# Editing a nanobody against a Photobacterium nucleotide dehydratase

The starting design is a nanobody that sits against the S-adenosylmethionine-dependent nucleotide dehydratase of Photobacterium kishitanii, over the end of a helix and the loop that follows.

Target sequence: MSIQELVINFHMTETCNFRCEYCYATWDSNNSQQELHHSYSNIKELITKTANYFLNDNPIKQKLGYKTVRLNFAGGEPVMLGSRFIKAILLAKSLGLNTSLITNGHLLTNTIVSKISPQLDMLEISFDTADHLLADSIGRVDRKKNWLSPQRLKEIVSNYRQSNPCGMVKINTVVNKYNWEETLTATITRIMPDKWKILRVLPVYSDSLCVTQEQYNLIKNNMA

Starting nanobody: QVQLQESGGGLVQPGGSLRLSCAASGSISGIKAMGWYRQAPGKQREQVATINNPGRTNYADSVKGRFTISRDNAKNTVYLQMNSLKPEDTAVYYCNAWKRPPGTPLTQSWGQGTQVTVSS

Modelled complex:
Amino acid sequence: MSIQELVINFHMTETCNFRCEYCYATWDSNNSQQELHHSYSNIKELITKTANYFLNDNPIKQKLGYKTVRLNFAGGEPVMLGSRFIKAILLAKSLGLNTSLITNGHLLTNTIVSKISPQLDMLEISFDTADHLLADSIGRVDRKKNWLSPQRLKEIVSNYRQSNPCGMVKINTVVNKYNWEETLTATITRIMPDKWKILRVLPVYSDSLCVTQEQYNLIKNNMA
Amino acid sequence: QVQLQESGGGLVQPGGSLRLSCAASGSISGIKAMGWYRQAPGKQREQVATINNPGRTNYADSVKGRFTISRDNAKNTVYLQMNSLKPEDTAVYYCNAWKRPPGTPLTQSWGQGTQVTVSS
């Protein structure tokens, strides 16, 4: 069976402004000159080569039959790269790639959202709790204990949709030992994301965070 | 190019209702969303309501609960049902369409506008 869209995950950096207990990324402060995020020319070269290969005929396209290619900007927190992050999205779109971003949302200002939204086909925001104390416990806070509030999440999504009514919004929620009793339905209902993906914490992190019957009901209300 | 034809504007008393229509024709296959903007005298054009291809709607705060955008896919037409009209709703209403050709930035096409006047 052919797929419609090939998704390529682009891990721009391992650096993140949050320190979540269950994040796969290394929160190492070592800034190697070999990392892509330190050199925009390396970022540009990689994106350009990716577009040239995957948008033209190639063995993978012959096998999978995809029609479009989406570059998914990910990593620790891509927004931390500032102007390099913005330029990378604009470049990818100009080369014929579709674009998406996975972000914790905290660094997204209205100015940044307005700049990237016309070039951003999907906005994916990680949102695990509407409670500041739980966000602190999970590590979804910066050094000053600031977080992504439910109100700020709503503002980001509204700004994105106003700037790009065609864009897709996805919310990702990881259920863990801190938030398993929390009901996010009211917050998510006000957002009305195109998809709400609810994930259990993997056994590698904690076995104790199994999905309850109530949490299972939330999964069945997935908006995708 | 996309051509957008508005209809349904006019004069109405406060508290009244009006239904705007916008039919899209021409190169419509790339349209991903449609919507309504309005521009009152001396003000900048503002977004009123949008609807995208999956059917998700957005509304300006000033019109929530009073205006409803809907779509007829078979006719490539969007509607704006405007209820409980107020004098501050007086404006020229513009239909627009967002088009996103593969690998290109989002672009907008505009209609000519239709006047809505709410006055006693």
């Amino acid at each position: 069976m052919s797929i419609q869209e090939l998704v390529i995950n682009f891990h721009m950096t391992e650096t993140c402004n949050f320190r979540c207990e269950y994040c796969y990324a290394t929160w190492d402060s070592n800034n190697s000159q070999q990392e892509l995020h330190h050199s925009y020319s390396n970022i540009k070269e990689l994106i350009t080569k990716t577009a040239n290969y995957f948008l033209n005929d190639n063995p993978i396209k012959q096998k999978l039959g995809y029609k479009t290619v989406r570059l998914n900007f990910a990593g620790g927190e891509p927004v931390m790269l500032g102007s390099r992050f913005i330029k990378a999205i604009l470049l990818a779109k100009s080369l014929g790639l579709n674009t998406s971003l996975i972000t914790n949302g905290h660094l997204l200002t209205n100015t940044i959202v307005s700049k990237i939204s016309p070039q951003l086909d999907m906005l994916e925001i990680s949102f695990d709790t509407a409670d500041h104390l739980l966000a602190d416990s999970i590590g979804r806070v910066d050094r000053k204990k600031n977080w992504l509030s439910p109100q700020r999440l709503k503002e980001i999504v509204s700004n994105y949709r106003q700037s790009n009514p065609c864009g897709m919004v996805k919310i990702n929620t990881v259920v863990n030992k801190y938030n398993w009793e929390e009901t996010l339905t009211a917050t998510i209902t006000r957002i009305m994301p195109d998809k709400w993906k609810i994930l259990r914490v993997l056994p590698v992190y904690s076995d104790s965070l199994c999905v309850t019957q109530e949490q299972y009901n939330l999964i069945k209300n997935n908006m995708a | 190019q996309v051509q957008l034809q508005e209809s349904g504007g006019g004069l109405v008393q406060p508290g009244g209702s009006l239904r705007l229509s916008c039919a899209a024709s021409g190169s419509i296959s790339g349209i991903k969303a449609m919507g309504w903007y309005r521009q009152a005298p001396g003000k900048q054009r503002e977004q009123v309501a949008t609807i995208n291809n999956p059917g998700r709607t957005n509304y300006a705060d000033s019109v929530k609960g009073r205006f409803t955008i809907s779509r007829d896919n078979a006719k490539n037409t969007v509607y704006l049902q405007m209820n409980s009209l107020k004098p501050e709703d007086t404006a020229v209403y513009y239909c627009n369409a967002w088009k996103r050709p593969p690998g290109t930035p989002l672009t907008q096409s505009w209609g000519q506008g239709t006047q809505v006047t709410v006055s006693s």

Numbering runs sequentially along each chain, without an antibody scheme. The binder's K32, A33, T50, N52, W98 and L106 gather around the target's N164, P165 and C166. To either side, binder Q47 and R56 meet target Q162 and R161, and binder R100 forms a salt bridge with target D121.

All structures and outcomes here are computed, with no experimental check. Each trial edits the reference, the best design so far, and is compared with it.

## Trial 1: N58E

What does a glutamate do at this CDR2 position?

Prediction: Computed binding stays about level. N58 only grazes the target's R161, while E58 packs against it and forms a salt bridge. Exposed charge pairs often gain little over contact with water, which may apply here. The edit is not kept.

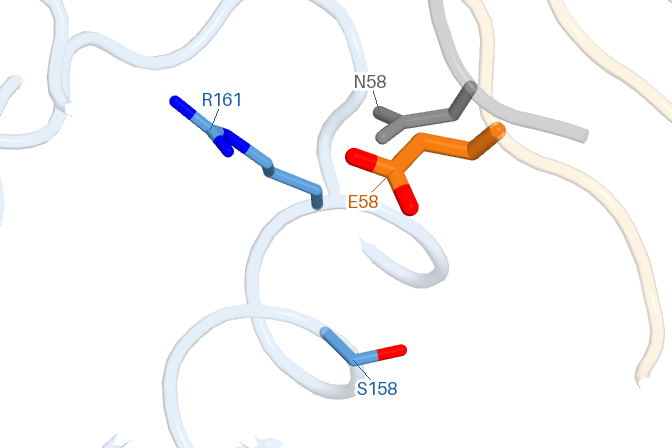
N58E near target S158 and R161, with the old side chain gray, the new one orange and target residues blue. Only one of the repeated predictions is pictured each time, with dashes for its possible hydrogen bonds; a bond that most other predictions lack is treated as absent in the text.

## Trial 2: N52D

Can aspartate stand in for asparagine in CDR2?

Prediction: Computed binding goes down, and the model cannot place the binder reliably. N52 hydrogen-bonds to the backbone of target P165. Aspartate has the same shape but no amide hydrogen to donate, a likely reason for the loss.

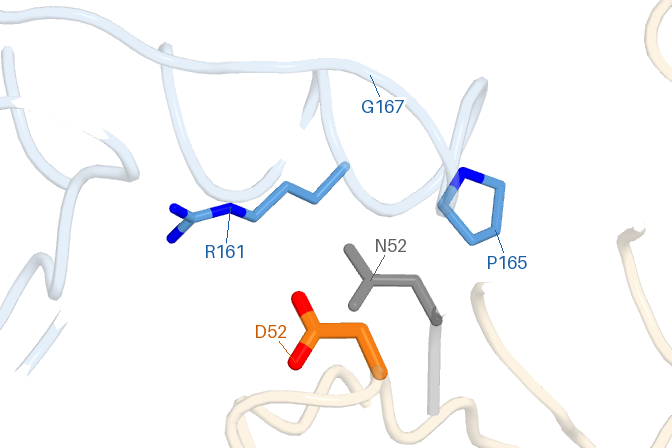
N52D with target R161, P165 and G167.

## Trial 3: P105L

What happens when leucine replaces this CDR3 proline?

Prediction: The score hardly moves. P105 rests on the target's Q119 and L105 on its K93, apparently an even trade. Proline stays.

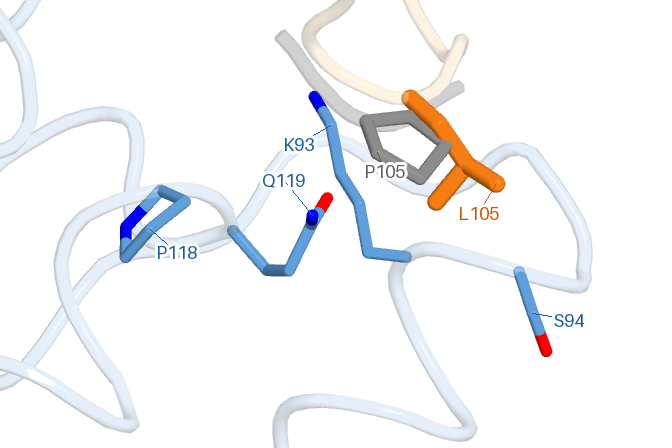
P105L with target K93, P118 and Q119.

## Trial 4: T104A

How does a smaller residue fare next door in CDR3?

Prediction: Computed binding is essentially unchanged. T104 brushes the target's K93, whereas A104 hydrogen-bonds to it through the binder's backbone. The threonine side chain seems to contribute little, and the reference stands.

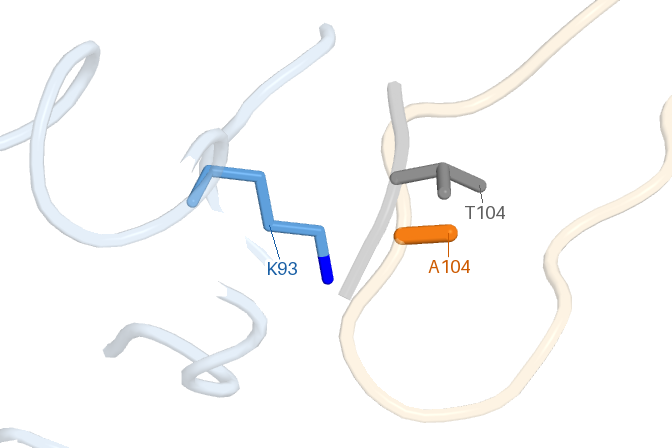
T104A beside target K93.

## Trial 5: L106Q

What if this CDR3 leucine becomes a polar glutamine?

Prediction: The variant is inferior by the score. L106 packs against the target's N164 and C166, and with glutamine the docking becomes uncertain. The spot probably prefers a nonpolar side chain.

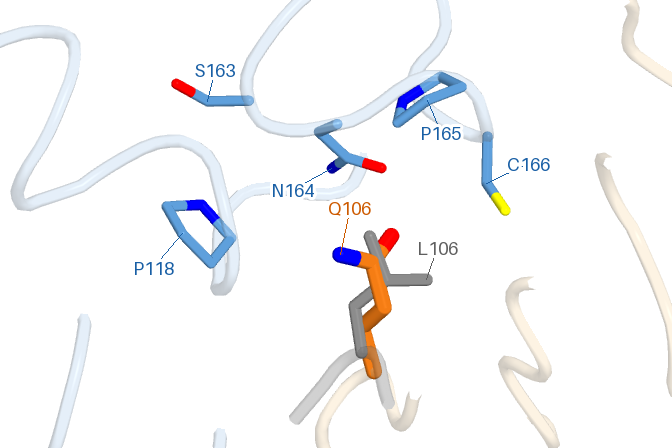
L106Q with target P118 and the stretch from S163 to C166.

## Trial 6: L106K

What about lysine at the same position?

Prediction: Computed binding drops sharply. No dependable pose replaces leucine's fit against target N164 and C166. Partly burying a charge would plausibly cost even more than burying an amide.

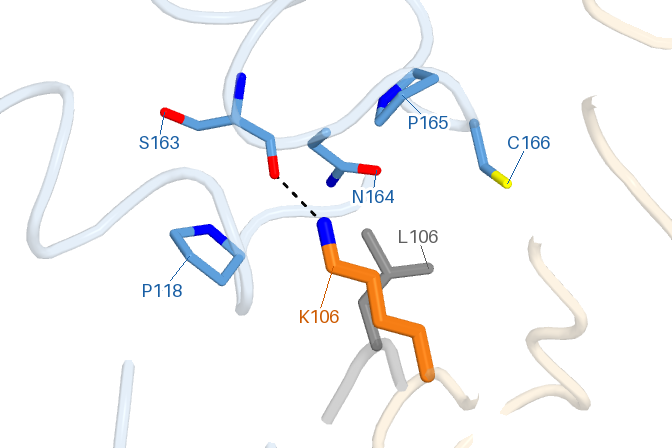
L106K with target P118, N164 and C166.

## Trial 7: K32E

What does reversing a charge in CDR1 do?

Prediction: Computed binding goes up, and this design becomes the reference. Both lysine and glutamate pack on the target's C166, and binder W98 gains a contact with target S163. E32 makes no salt bridge with the target, so the contacts leave the gain largely unexplained.

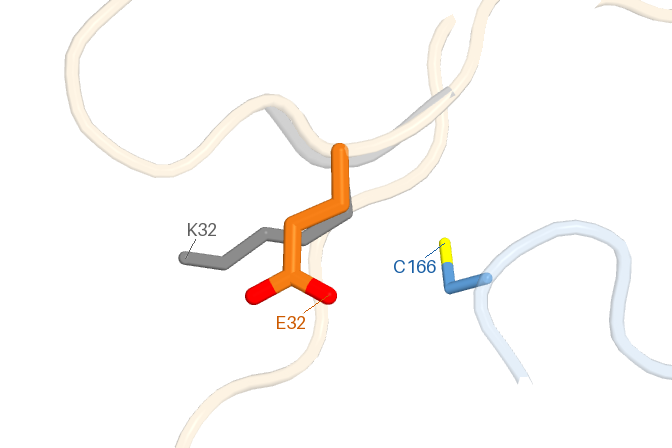
K32E beside target C166.

## Trial 8: T50S

Does one methyl group in CDR2 make a difference?

Prediction: Serine is inferior by the score. It still meets the target's P165, but binder W98 loses its contact with target S163. Threonine's methyl may help keep the packing around the proline snug.

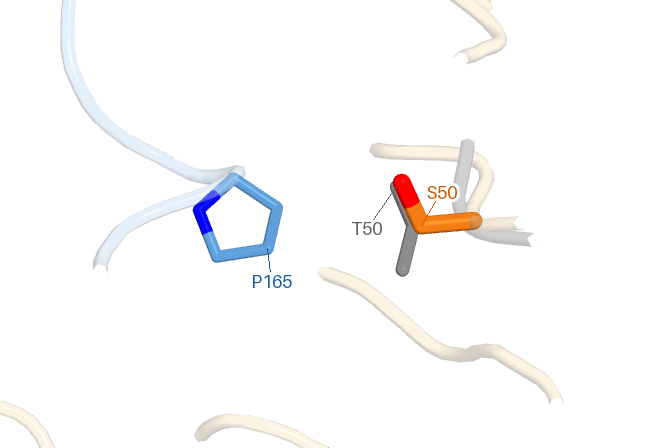
T50S beside target P165.

## Trial 9: G103Y

How does an aromatic ring fare in place of this CDR3 glycine?

Prediction: Computed binding falls. G103 skims the target's K93, G96 and L97. Tyrosine packs on G96, but binder L106 loses a contact it has with target P118 in the reference, suggesting that the loop shifts to make room.

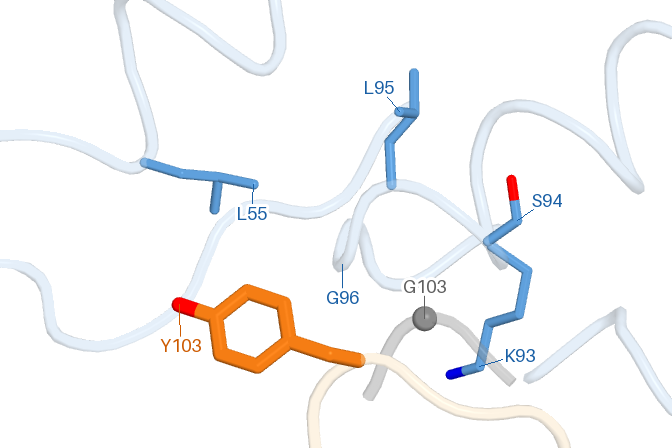
G103Y with target K93, S94, L95 and G96.

## Trial 10: E32K and G103N

What follows from restoring lysine in CDR1 while putting asparagine in CDR3?

Prediction: The pair is far inferior by the score. E32 lies on target C166 and G103 near target G96 in the reference, but the variant has no trustworthy pose. Undoing K32E probably costs something, and asparagine's own share is not isolated.

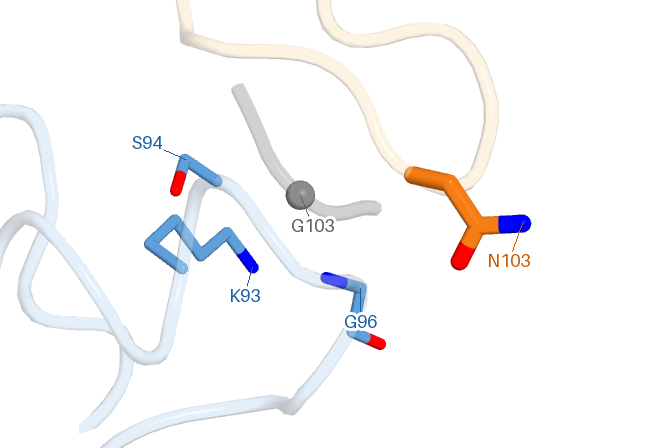
G103N with target K93, S94 and G96.

## Trial 11: L106K

How does this lysine behave now that the binder carries E32?

Prediction: Computed binding again goes down steeply, and the binder's placement is unresolved. The leucine it replaces packs on target P118, N164 and C166, which reinforces the case for a nonpolar residue here.

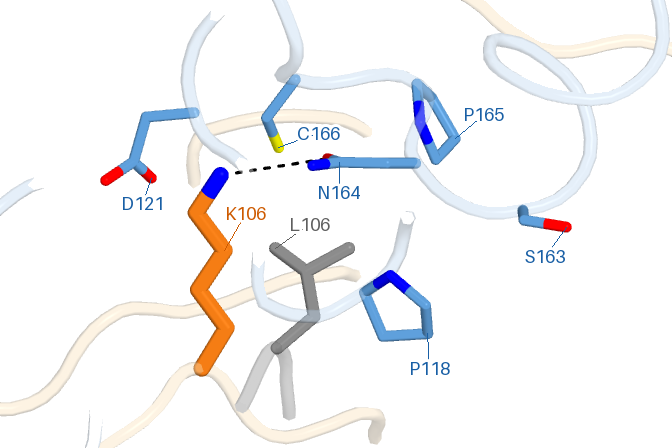
L106K with target P118, D121, N164 and C166.

## Trial 12: T50R and N58S

What do a larger and a smaller side chain do together in CDR2?

Prediction: Computed binding goes down a long way, with no clear docking. T50 packs on target P165, while N58 has only slight contact with target R161. Crowding by arginine is a plausible cause, but neither edit is tested alone.

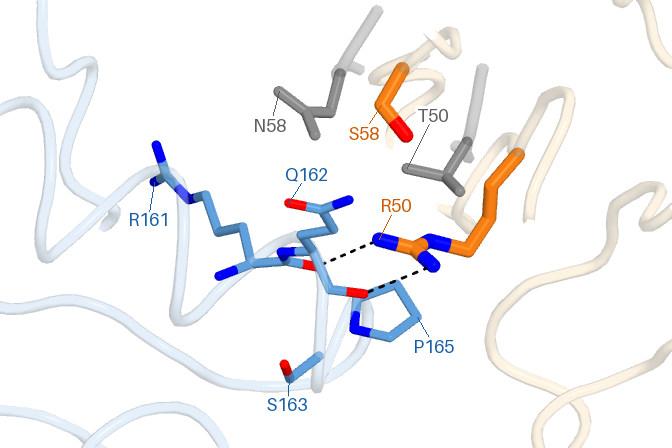
T50R and N58S with target R161, Q162, S163 and P165.

## Trial 13: T104Q and L106I

How does CDR3 respond to a glutamine and an isomer of leucine?

Prediction: The pair is superior by the score and becomes the reference. Q104, like threonine, only grazes target K93. I106 stays nonpolar and keeps target P118 and N164, though both it and binder W98 lose contact with C166. These contacts do not explain the gain, and neither edit can take sole credit.

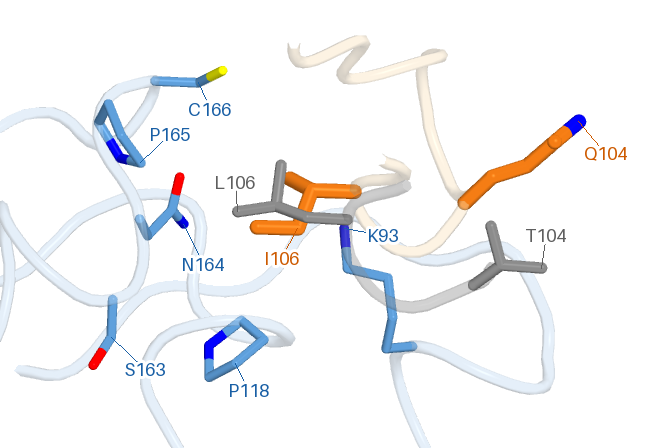
T104Q and L106I with target K93, P118, N164 and C166.

## Trial 14: P54R

What happens when arginine replaces a CDR2 proline?

Prediction: Computed binding goes up strongly, and the edit is carried forward. P54 has no lasting contact with the target. R54 hydrogen-bonds to the backbone of target C166 and G167, packs on M168 and D194, and forms a salt bridge with D194. Arginine's long reach and multiple donors seem well suited to backbone carbonyls beside an acid.

Its neighbors engage too: binder R56 packs on target M192 and bonds to the P193 backbone, and binder N58 bonds to the backbone of target S158.

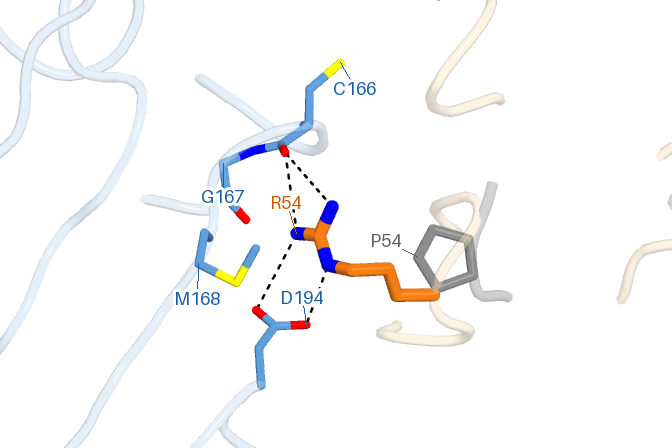
P54R with target C166, G167, M168 and D194.

## Trial 15: N58H and R100G

What comes of histidine in CDR2 combined with glycine in CDR3?

Prediction: Computed binding declines. H58 preserves asparagine's contacts with target S158 and R161 and adds Q162, while G100 gives up the D121 salt bridge and the packing on C166. Binder Q104 gains a backbone hydrogen bond to target K93, but I106 loses one with target P118. Removing arginine looks the likelier cause, although the edits are not separated.

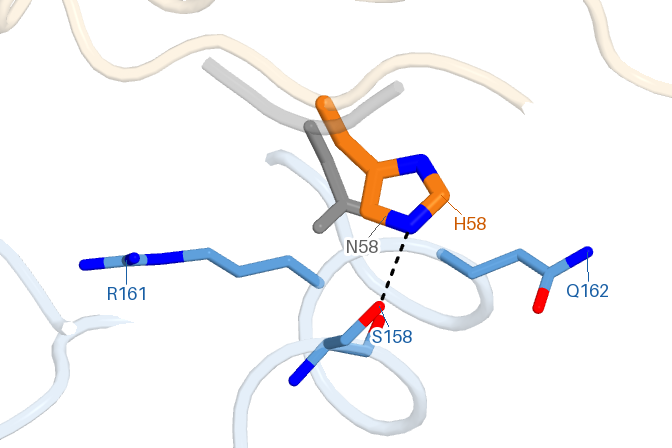
N58H with target S158, R161 and Q162.

## Trial 16: A33N and G103S

Can small residues in CDR1 and CDR3 both take polar side chains?

Prediction: The result is much inferior by the score, and the pose is in doubt. In the reference, A33 packs on target P165 and the G103 backbone bonds to target N98. Either site may lack room for something larger.

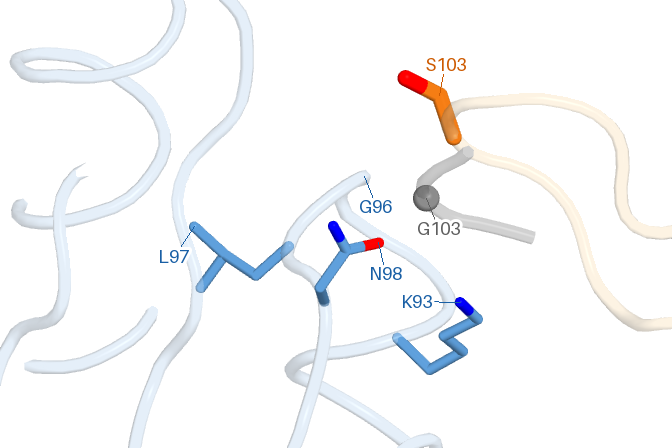
G103S with target K93, G96, L97 and N98.

## Trial 17: R54G

What does glycine do in place of the CDR2 arginine?

Prediction: Computed binding plunges. G54 retains none of the contacts with target C166, G167, M168 and D194. Binder N52 and N58 also lose hydrogen bonds to target P165 and S158. This suggests that trial 14 owed its gain to arginine itself more than to removing proline.

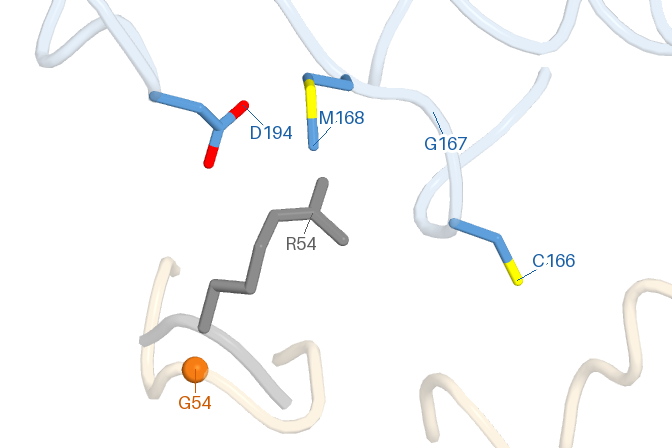
R54G with target C166, G167, M168 and D194.

## What this target wants

The best design comes from trial 14 and carries K32E, P54R, T104Q and L106I. Its computed binding is far above that of the start, and its interface is modelled with confidence.

Final nanobody: QVQLQESGGGLVQPGGSLRLSCAASGSISGIEAMGWYRQAPGKQREQVATINNRGRTNYADSVKGRFTISRDNAKNTVYLQMNSLKPEDTAVYYCNAWKRPPGQPITQSWGQGTQVTVSS

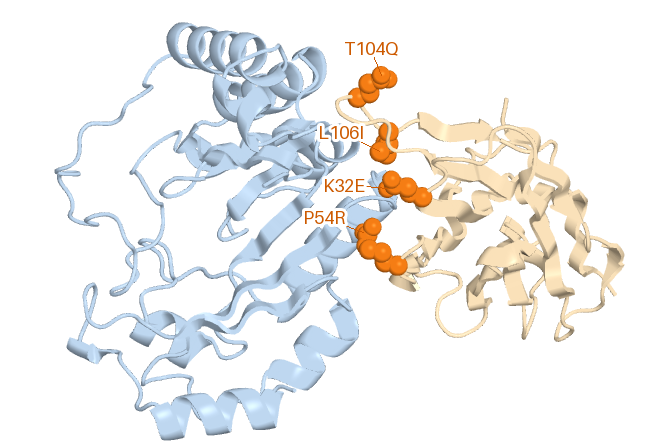
The final complex, with the target pale blue, the binder pale orange and side chains that differ from the start as orange spheres.

The predictions favor a close fit around the target's N164 to C166, flanked by polar anchors. On the binder, that means A33, T50 and W98 against target P165, a hydrogen-bond donor such as N52 for its backbone, and a nonpolar isoleucine or leucine at 106 against target P118 and N164.

The clearest predicted gain comes from binder R54, which reaches target D194 and the nearby loop backbone. Glutamate is preferred to lysine at 32, and R100 opposite target D121 appears worth keeping. Positions 104 and 105 tolerate the changes tried, and an added salt bridge at 58 brings no clear benefit.

The predictions argue against polar or charged residues at 106, aspartate at 52, serine at 50 and glycine at 54. Glycine is the safest choice at 103, and larger residues at 33 and 50 are suspect, though only tested in pairs.